# Fitting a two-helix minibinder to an acyl-CoA thioester hydrolase

The binder covers a surface of an acyl-CoA thioester hydrolase from Micrococcaceae where an N-terminal strand, a helix and neighboring loops meet. All structures and effects on binding here are a prediction model's plausible guesses, not measurements.

Target sequence: MSGGVFECPVPVRWSDQDANGHVNNARVVTLLEEIRIAAYLAWLDSTPDSGLPRVVRTLTVDFRRAVHHRGALTGRLWVSRIGGSSFVMQHALVQDGIPVVTAEATVVQLEPDHSRSRPLEADLRGILESVHRPGVTAAADARPTTDSTD

Starting binder, 69 residues: NEELERLQRELERLQRLRQLYGQAIQQLAANGDDGGLAAARRIRRKINERIEKVQRRIAEVIAEMRARQ

Each step mutates the baseline, the best design so far, and only an improvement replaces it.

## Step 1: E10Y/L20W/R42I

Binder E10 sits near the like-charged target D49, and binder L20 lies against target P11 and R13. Binder R42 has no stable partner. Predicted affinity goes down, so the baseline stays. No reliable bound arrangement emerges; tryptophan may be too bulky, but no contacts are available to confirm that.

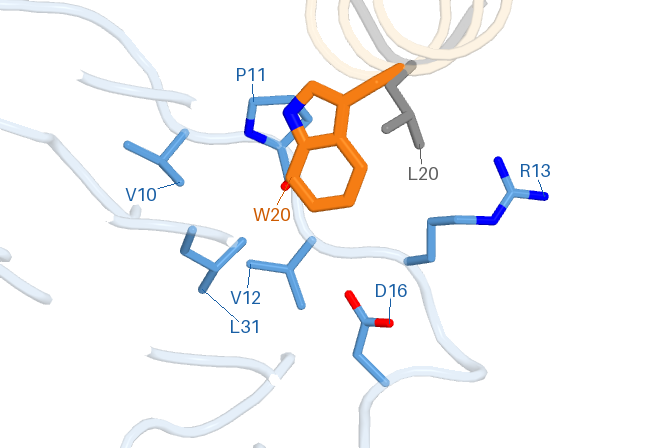
L20W laid onto the earlier pose, with the old side chain gray, the new one orange, and target residues including P11 and R13 blue. In every panel, a dashed line is a polar contact in that particular model; the text follows the consensus of the predictions, so the two can differ.

## Step 2: R13M/Q23E/N48T

On helix 1, binder R13 rests on target I37, while binder Q23 grazes the target's own R13. Binder N48 makes no lasting contact. With these mutations, the binder is expected to bind more strongly, and all are kept.

The methionine stays on target I37, the glutamate forms a salt bridge with target R13, and binder E10 gains a hydrogen bond to target T47. Both nonpolar matching and charge pairing plausibly help.

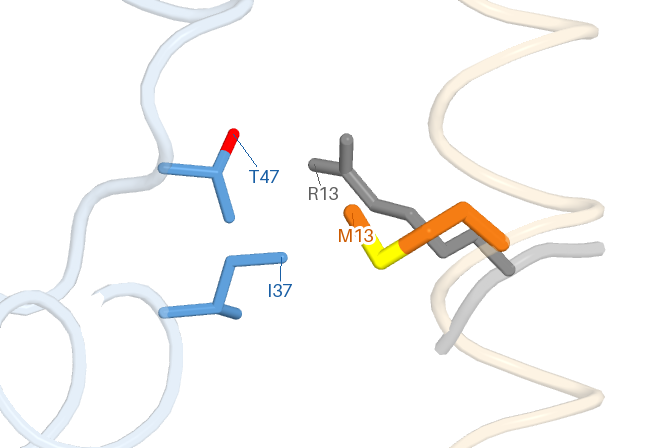
R13M beside target I37 and T47.

## Step 3: A39I

Binder A39, on helix 2, touches target P9. Modelled binding after A39I is stronger, and the mutation is retained. Isoleucine reaches both C8 and P9 of the target strand. This extra nonpolar coverage apparently outweighs losing binder E23's salt bridge and binder I43's contact with target C8.

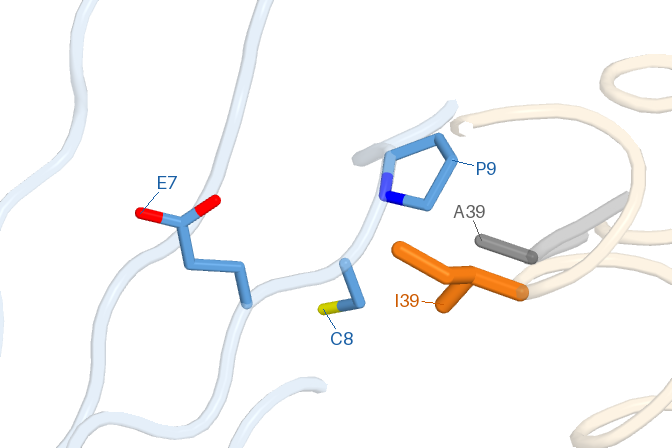
A39I with target E7, C8 and P9.

## Step 4: I47A/E52A

Binder I47 only brushes target L41, and binder E52 has no regular partner. The prediction shows little departure from the baseline, which stands. Alanine also brushes target L41. A few contacts appear elsewhere, but neither trimmed side chain seems to contribute much.

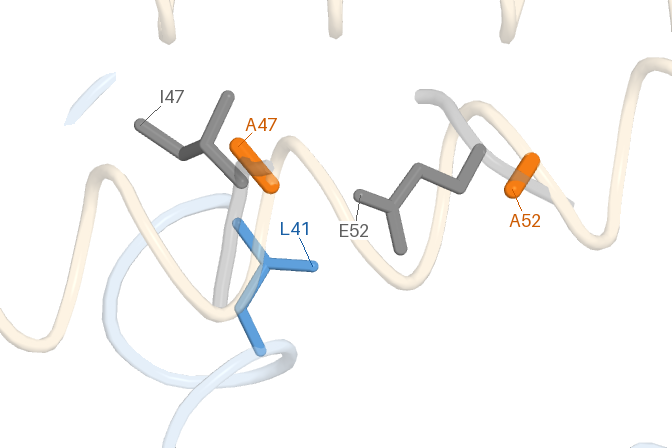
I47A/E52A with target L41.

## Step 5: L20F/Y21F/I47A

Binder L20 contacts target P11 and R13, binder Y21 contacts target P11, and binder I47 skims target L41. The variant is predicted to bind more tightly and becomes the baseline.

Binder F20 now nestles among target V10, P11, L31 and E34, while binder F21 meets target C8 and A38. The rings probably help by spanning largely nonpolar surface between the target's N-terminal segment and helix. I47A looked neutral in step 4, although no mutation is isolated here.

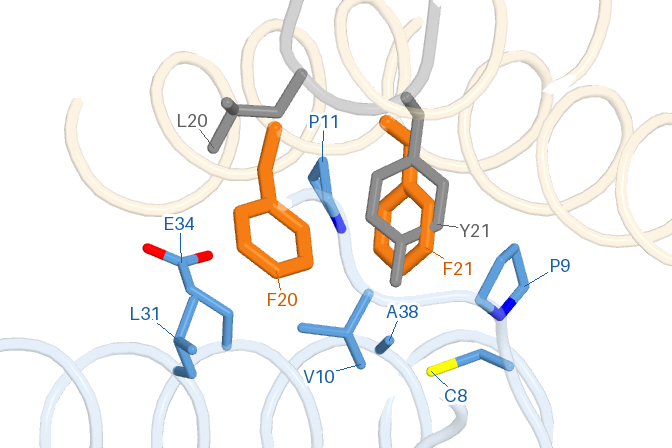
L20F/Y21F among target C8, V10, P11, L31, E34 and A38.

## Step 6: L17R/F20Y/I43V

Binder L17 covers target I37 and A38, binder F20 occupies its new site, and binder I43 touches target F6 and A38. Predicted affinity falls sharply, and the variant is dropped. With no dependable complex to inspect, we can only suspect the cost of burying a charge and a hydroxyl.

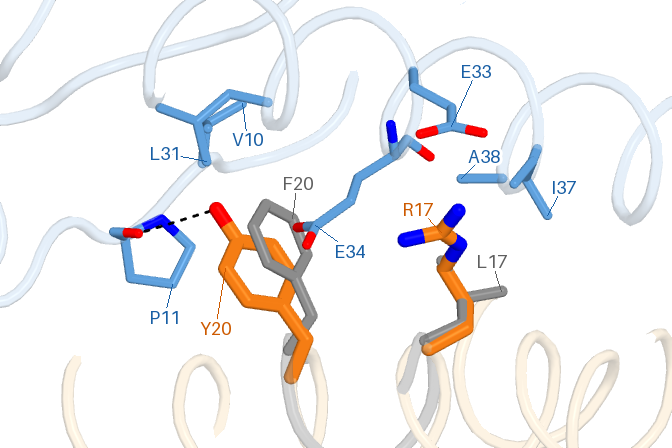
L17R/F20Y with target V10, P11, L31, E34, I37 and A38.

## Step 7: F20E/G36S/K46R

Binder F20 bridges target V10, P11, L31 and E34. Binder G36 grazes target P9, and binder K46 lies on target L41 and A42. Mutated this way, the binder is expected to bind less strongly, so nothing carries forward.

The glutamate pairs with target R27, and the arginine with target D45. However, the glutamate abandons target V10 and L31 and approaches the negative target E34. New salt bridges probably cannot offset that lost packing and repulsion.

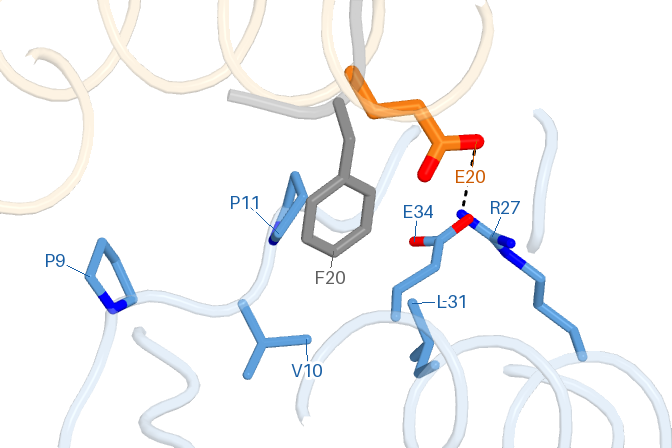
F20E with target P11, R27, L31 and E34.

## Step 8: R6A/L14F/F20Q

Binder R6 hydrogen-bonds to the backbone of target D49, binder L14 touches target T47, and binder F20 reaches target V10 and L31. Computed binding is much weaker, and the baseline holds.

The new phenylalanine finds target I37 and L41, but glutamine keeps only target P11 and E34. Binder positions 6 and 10 also lose contacts with the target's T47–S50 loop. Either loss could matter.

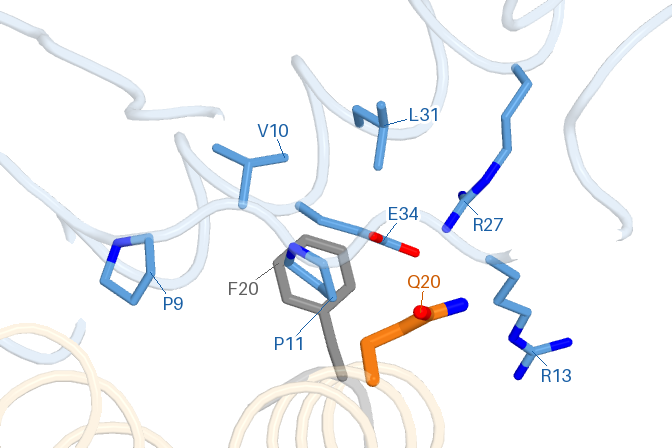
F20Q with target V10, P11, L31 and E34.

## Step 9: Q26R/N31R

Binder Q26 and N31, late in helix 1, have no consistent target contacts. Predicted affinity improves, and both arginines stay. Binder R31 skims target H69, G71 and A72, while binder R26 sits near the like-charged target R13. Elsewhere, binder L17 gains target L41 and binder E23 meets target R13. These contacts do not clearly explain the gain.

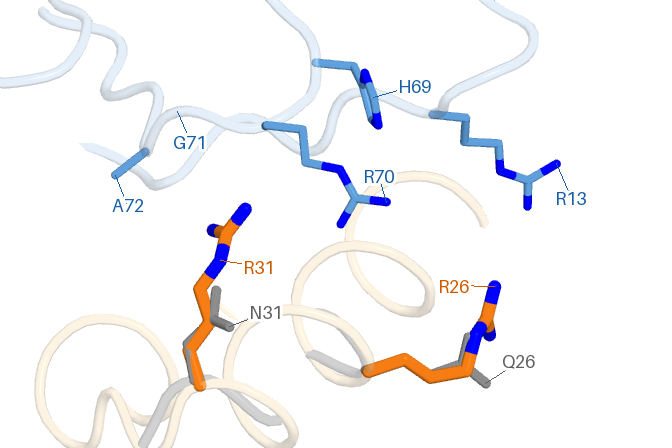
Q26R/N31R with target R13, H69, G71 and A72.

## Step 10: R6Y/F21Y/I43V

Binder R6 touches target D49. Binder F21 and I43 share target A38 and reach target C8 and F6, respectively. The variant is modelled as a far looser binder and is discarded.

Binder Y21 trades its contacts for target P9, hydrogen-bonding to its backbone, and valine falls short of target F6. Binder Y6 moves to target P53, and binder E10 releases target T47. The hydroxyl may draw the ring off its nonpolar site, but the causes cannot be separated.

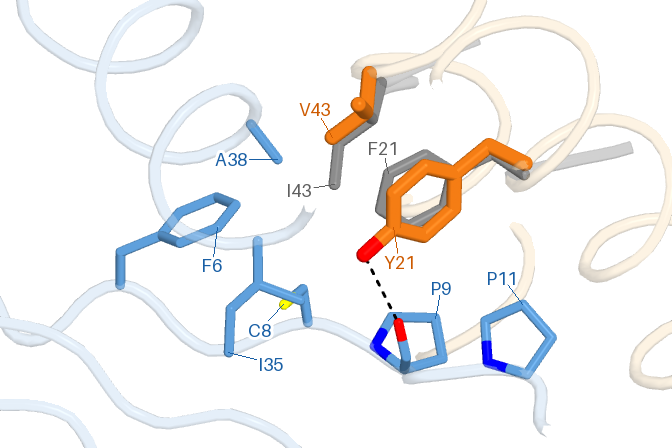
F21Y/I43V with target F6, C8, P9 and A38.

## Step 11: L17M/F20M/E23Q

Binder L17 lies along the target helix, binder F20 reaches target L31, and binder E23 again pairs with target R13 in this baseline. Predicted affinity goes down, leaving the baseline unchanged. Binder M17 preserves leucine's contacts, but M20 misses target L31 and glutamine cannot form the salt bridge. A flexible chain may replace a flat ring poorly.

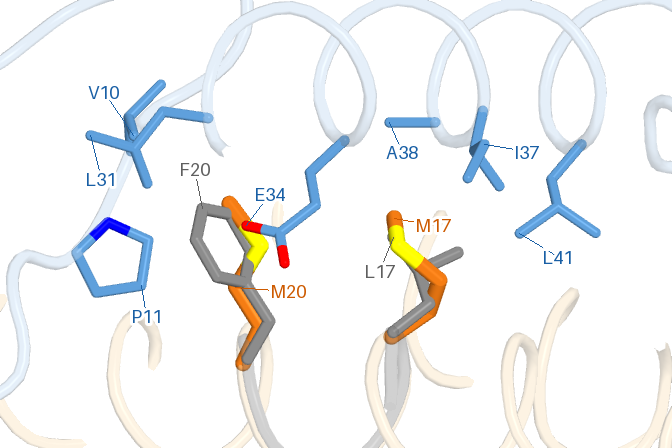
L17M/F20M with target P11, L31, E34, I37 and L41.

## Step 12: K46R

Binder K46 rests on target A42. With K46R, the binder is expected to bind about as strongly, so lysine stays. Arginine adds a salt bridge to target D45 and a hydrogen bond to target L41's backbone. The cost of shedding water, or packing lost at binder L17 and F20, may cancel the benefit.

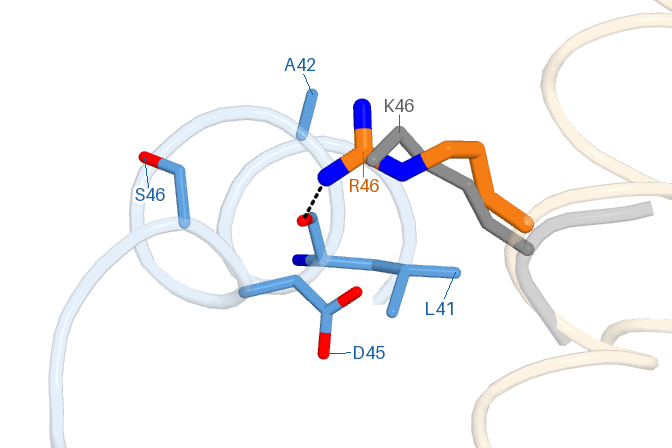
K46R with target L41, A42 and D45.

## Step 13: R6N/L14R/R26E

Binder R6 touches target D49, binder L14 sits on target L41 and T47, and binder R26 is near target R13. Modelled binding is far weaker, and the mutations are set aside.

Asparagine hydrogen-bonds to target P112 and H114, and binder R14 makes only glancing contacts. Binder E10 leaves target T47 and nears the negative target D49. Disrupted packing at this end of helix 1 probably outweighs any repulsion relieved at position 26.

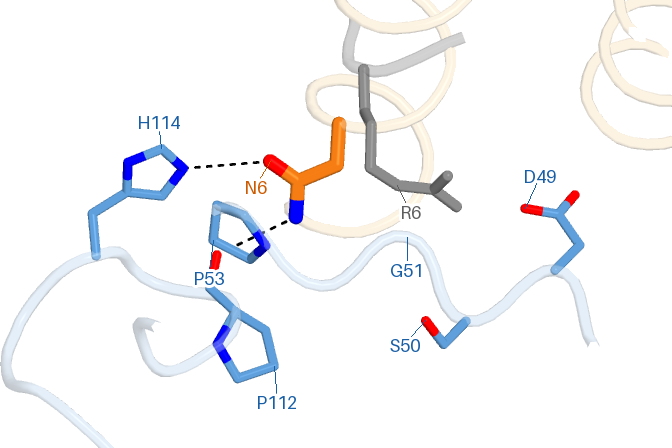
R6N with target D49, P112 and H114.

## Step 14: L28T/E49R/M65I

Binder L28 touches target P9, while binder E49 and M65 lack stable partners. Predicted affinity improves, giving a new baseline. Threonine keeps target P9, and binder R31 settles onto target A72. E49R might suit the acidic region around target D45, but it makes no lasting contact, so the gain is largely unexplained.

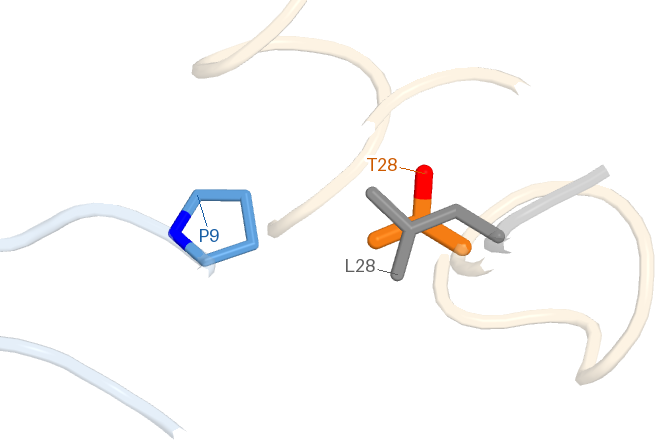
L28T beside target P9.

## Step 15: F21M/A40T/K46R

Binder F21 spans target C8 and A38, binder A40 grazes target P9, and binder K46 contacts target L41 and A42. The variant is predicted to bind more loosely and is not kept. Threonine meets target P9 and arginine bonds to the target backbone, but methionine loses target A38. Since K46R alone was neutral, the missing ring is a reasonable suspect.

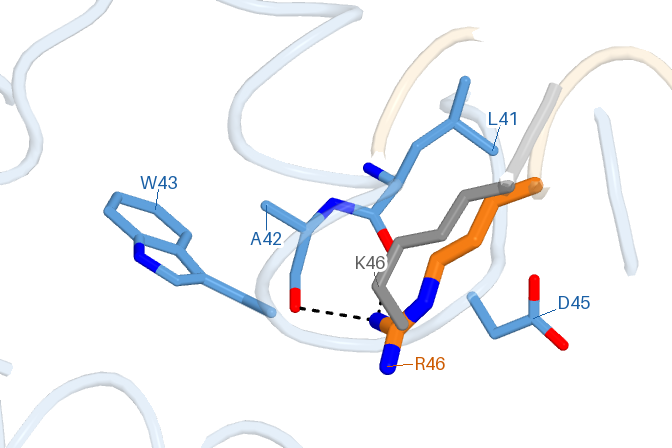
K46R with target L41, A42, W43 and D45.

## Step 16: E10P/M13F/I39M

Binder E10 hydrogen-bonds to target T47, binder M13 touches target I37 and T47, and binder I39 covers target C8 and P9. Predicted affinity drops steeply, and the baseline remains. Binder M39 retains the strand contacts, but positions 10 and 13 disengage. Proline removes the hydrogen-bonding side chain and may also distort helix 1.

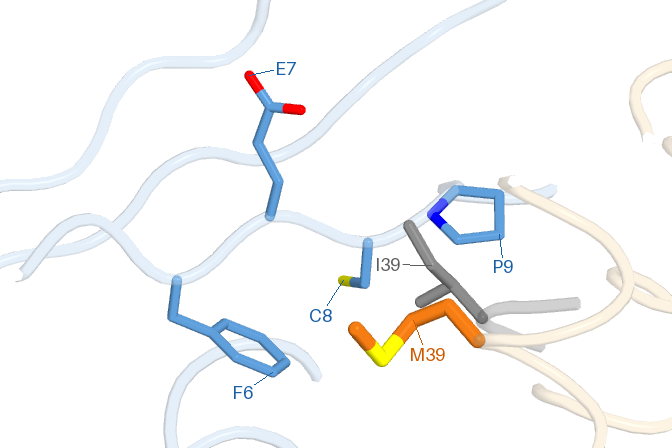
I39M with target F6, C8 and P9.

## Step 17: E2L/R44F

Neither binder E2 nor binder R44 consistently contacts the target. The mutated binder is expected to bind about as strongly and is not adopted. The new side chains also find no partner, which probably explains why added hydrophobicity achieves nothing.

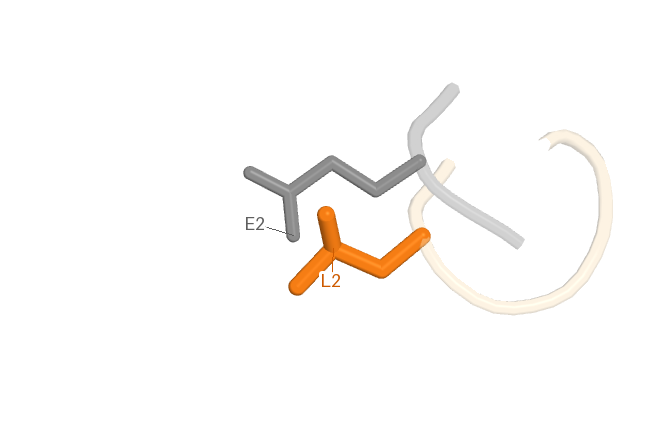
E2L, with no target residue near enough to draw.

## The resulting design

The best design comes from step 14 and carries R13M/L20F/Y21F/Q23E/Q26R/L28T/N31R/A39I/I47A/N48T/E49R/M65I. It is predicted to bind far better than the start, with a confidently modelled interface.

Final sequence: NEELERLQRELEMLQRLRQFFGEAIRQTAARGDDGGLAIARRIRRKATRRIEKVQRRIAEVIAEIRARQ

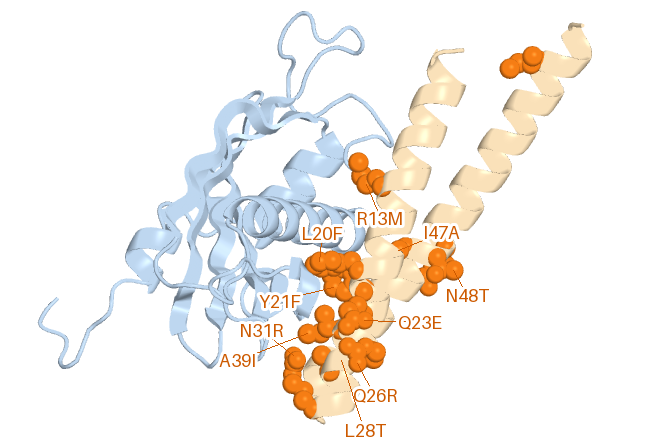
The final complex, with the target pale blue, the binder pale orange and mutated side chains as orange spheres.

## What this target wants

The predictions favor a nonpolar core. On helix 1, binder F20 spans target V10, P11 and L31, binder F21 links target C8 and A38, and binder M13 and L17 cover target I37. On helix 2, binder I39 and I43 cover the target strand. Only A39I shows a benefit in isolation; the other preferences are inferred from combined mutations.

At the rim, they favor binder E10 hydrogen-bonded to target T47, with leucine at binder position 14 alongside. Binder position 46 accepts lysine or arginine, and binder K53 pairs with target D45.

They disfavor variants that replace either phenylalanine, put arginine at binder position 14 or 17, shorten binder I43, or introduce proline at position 10. Avoid trading core packing for salt bridges, which do not reliably improve predicted binding here.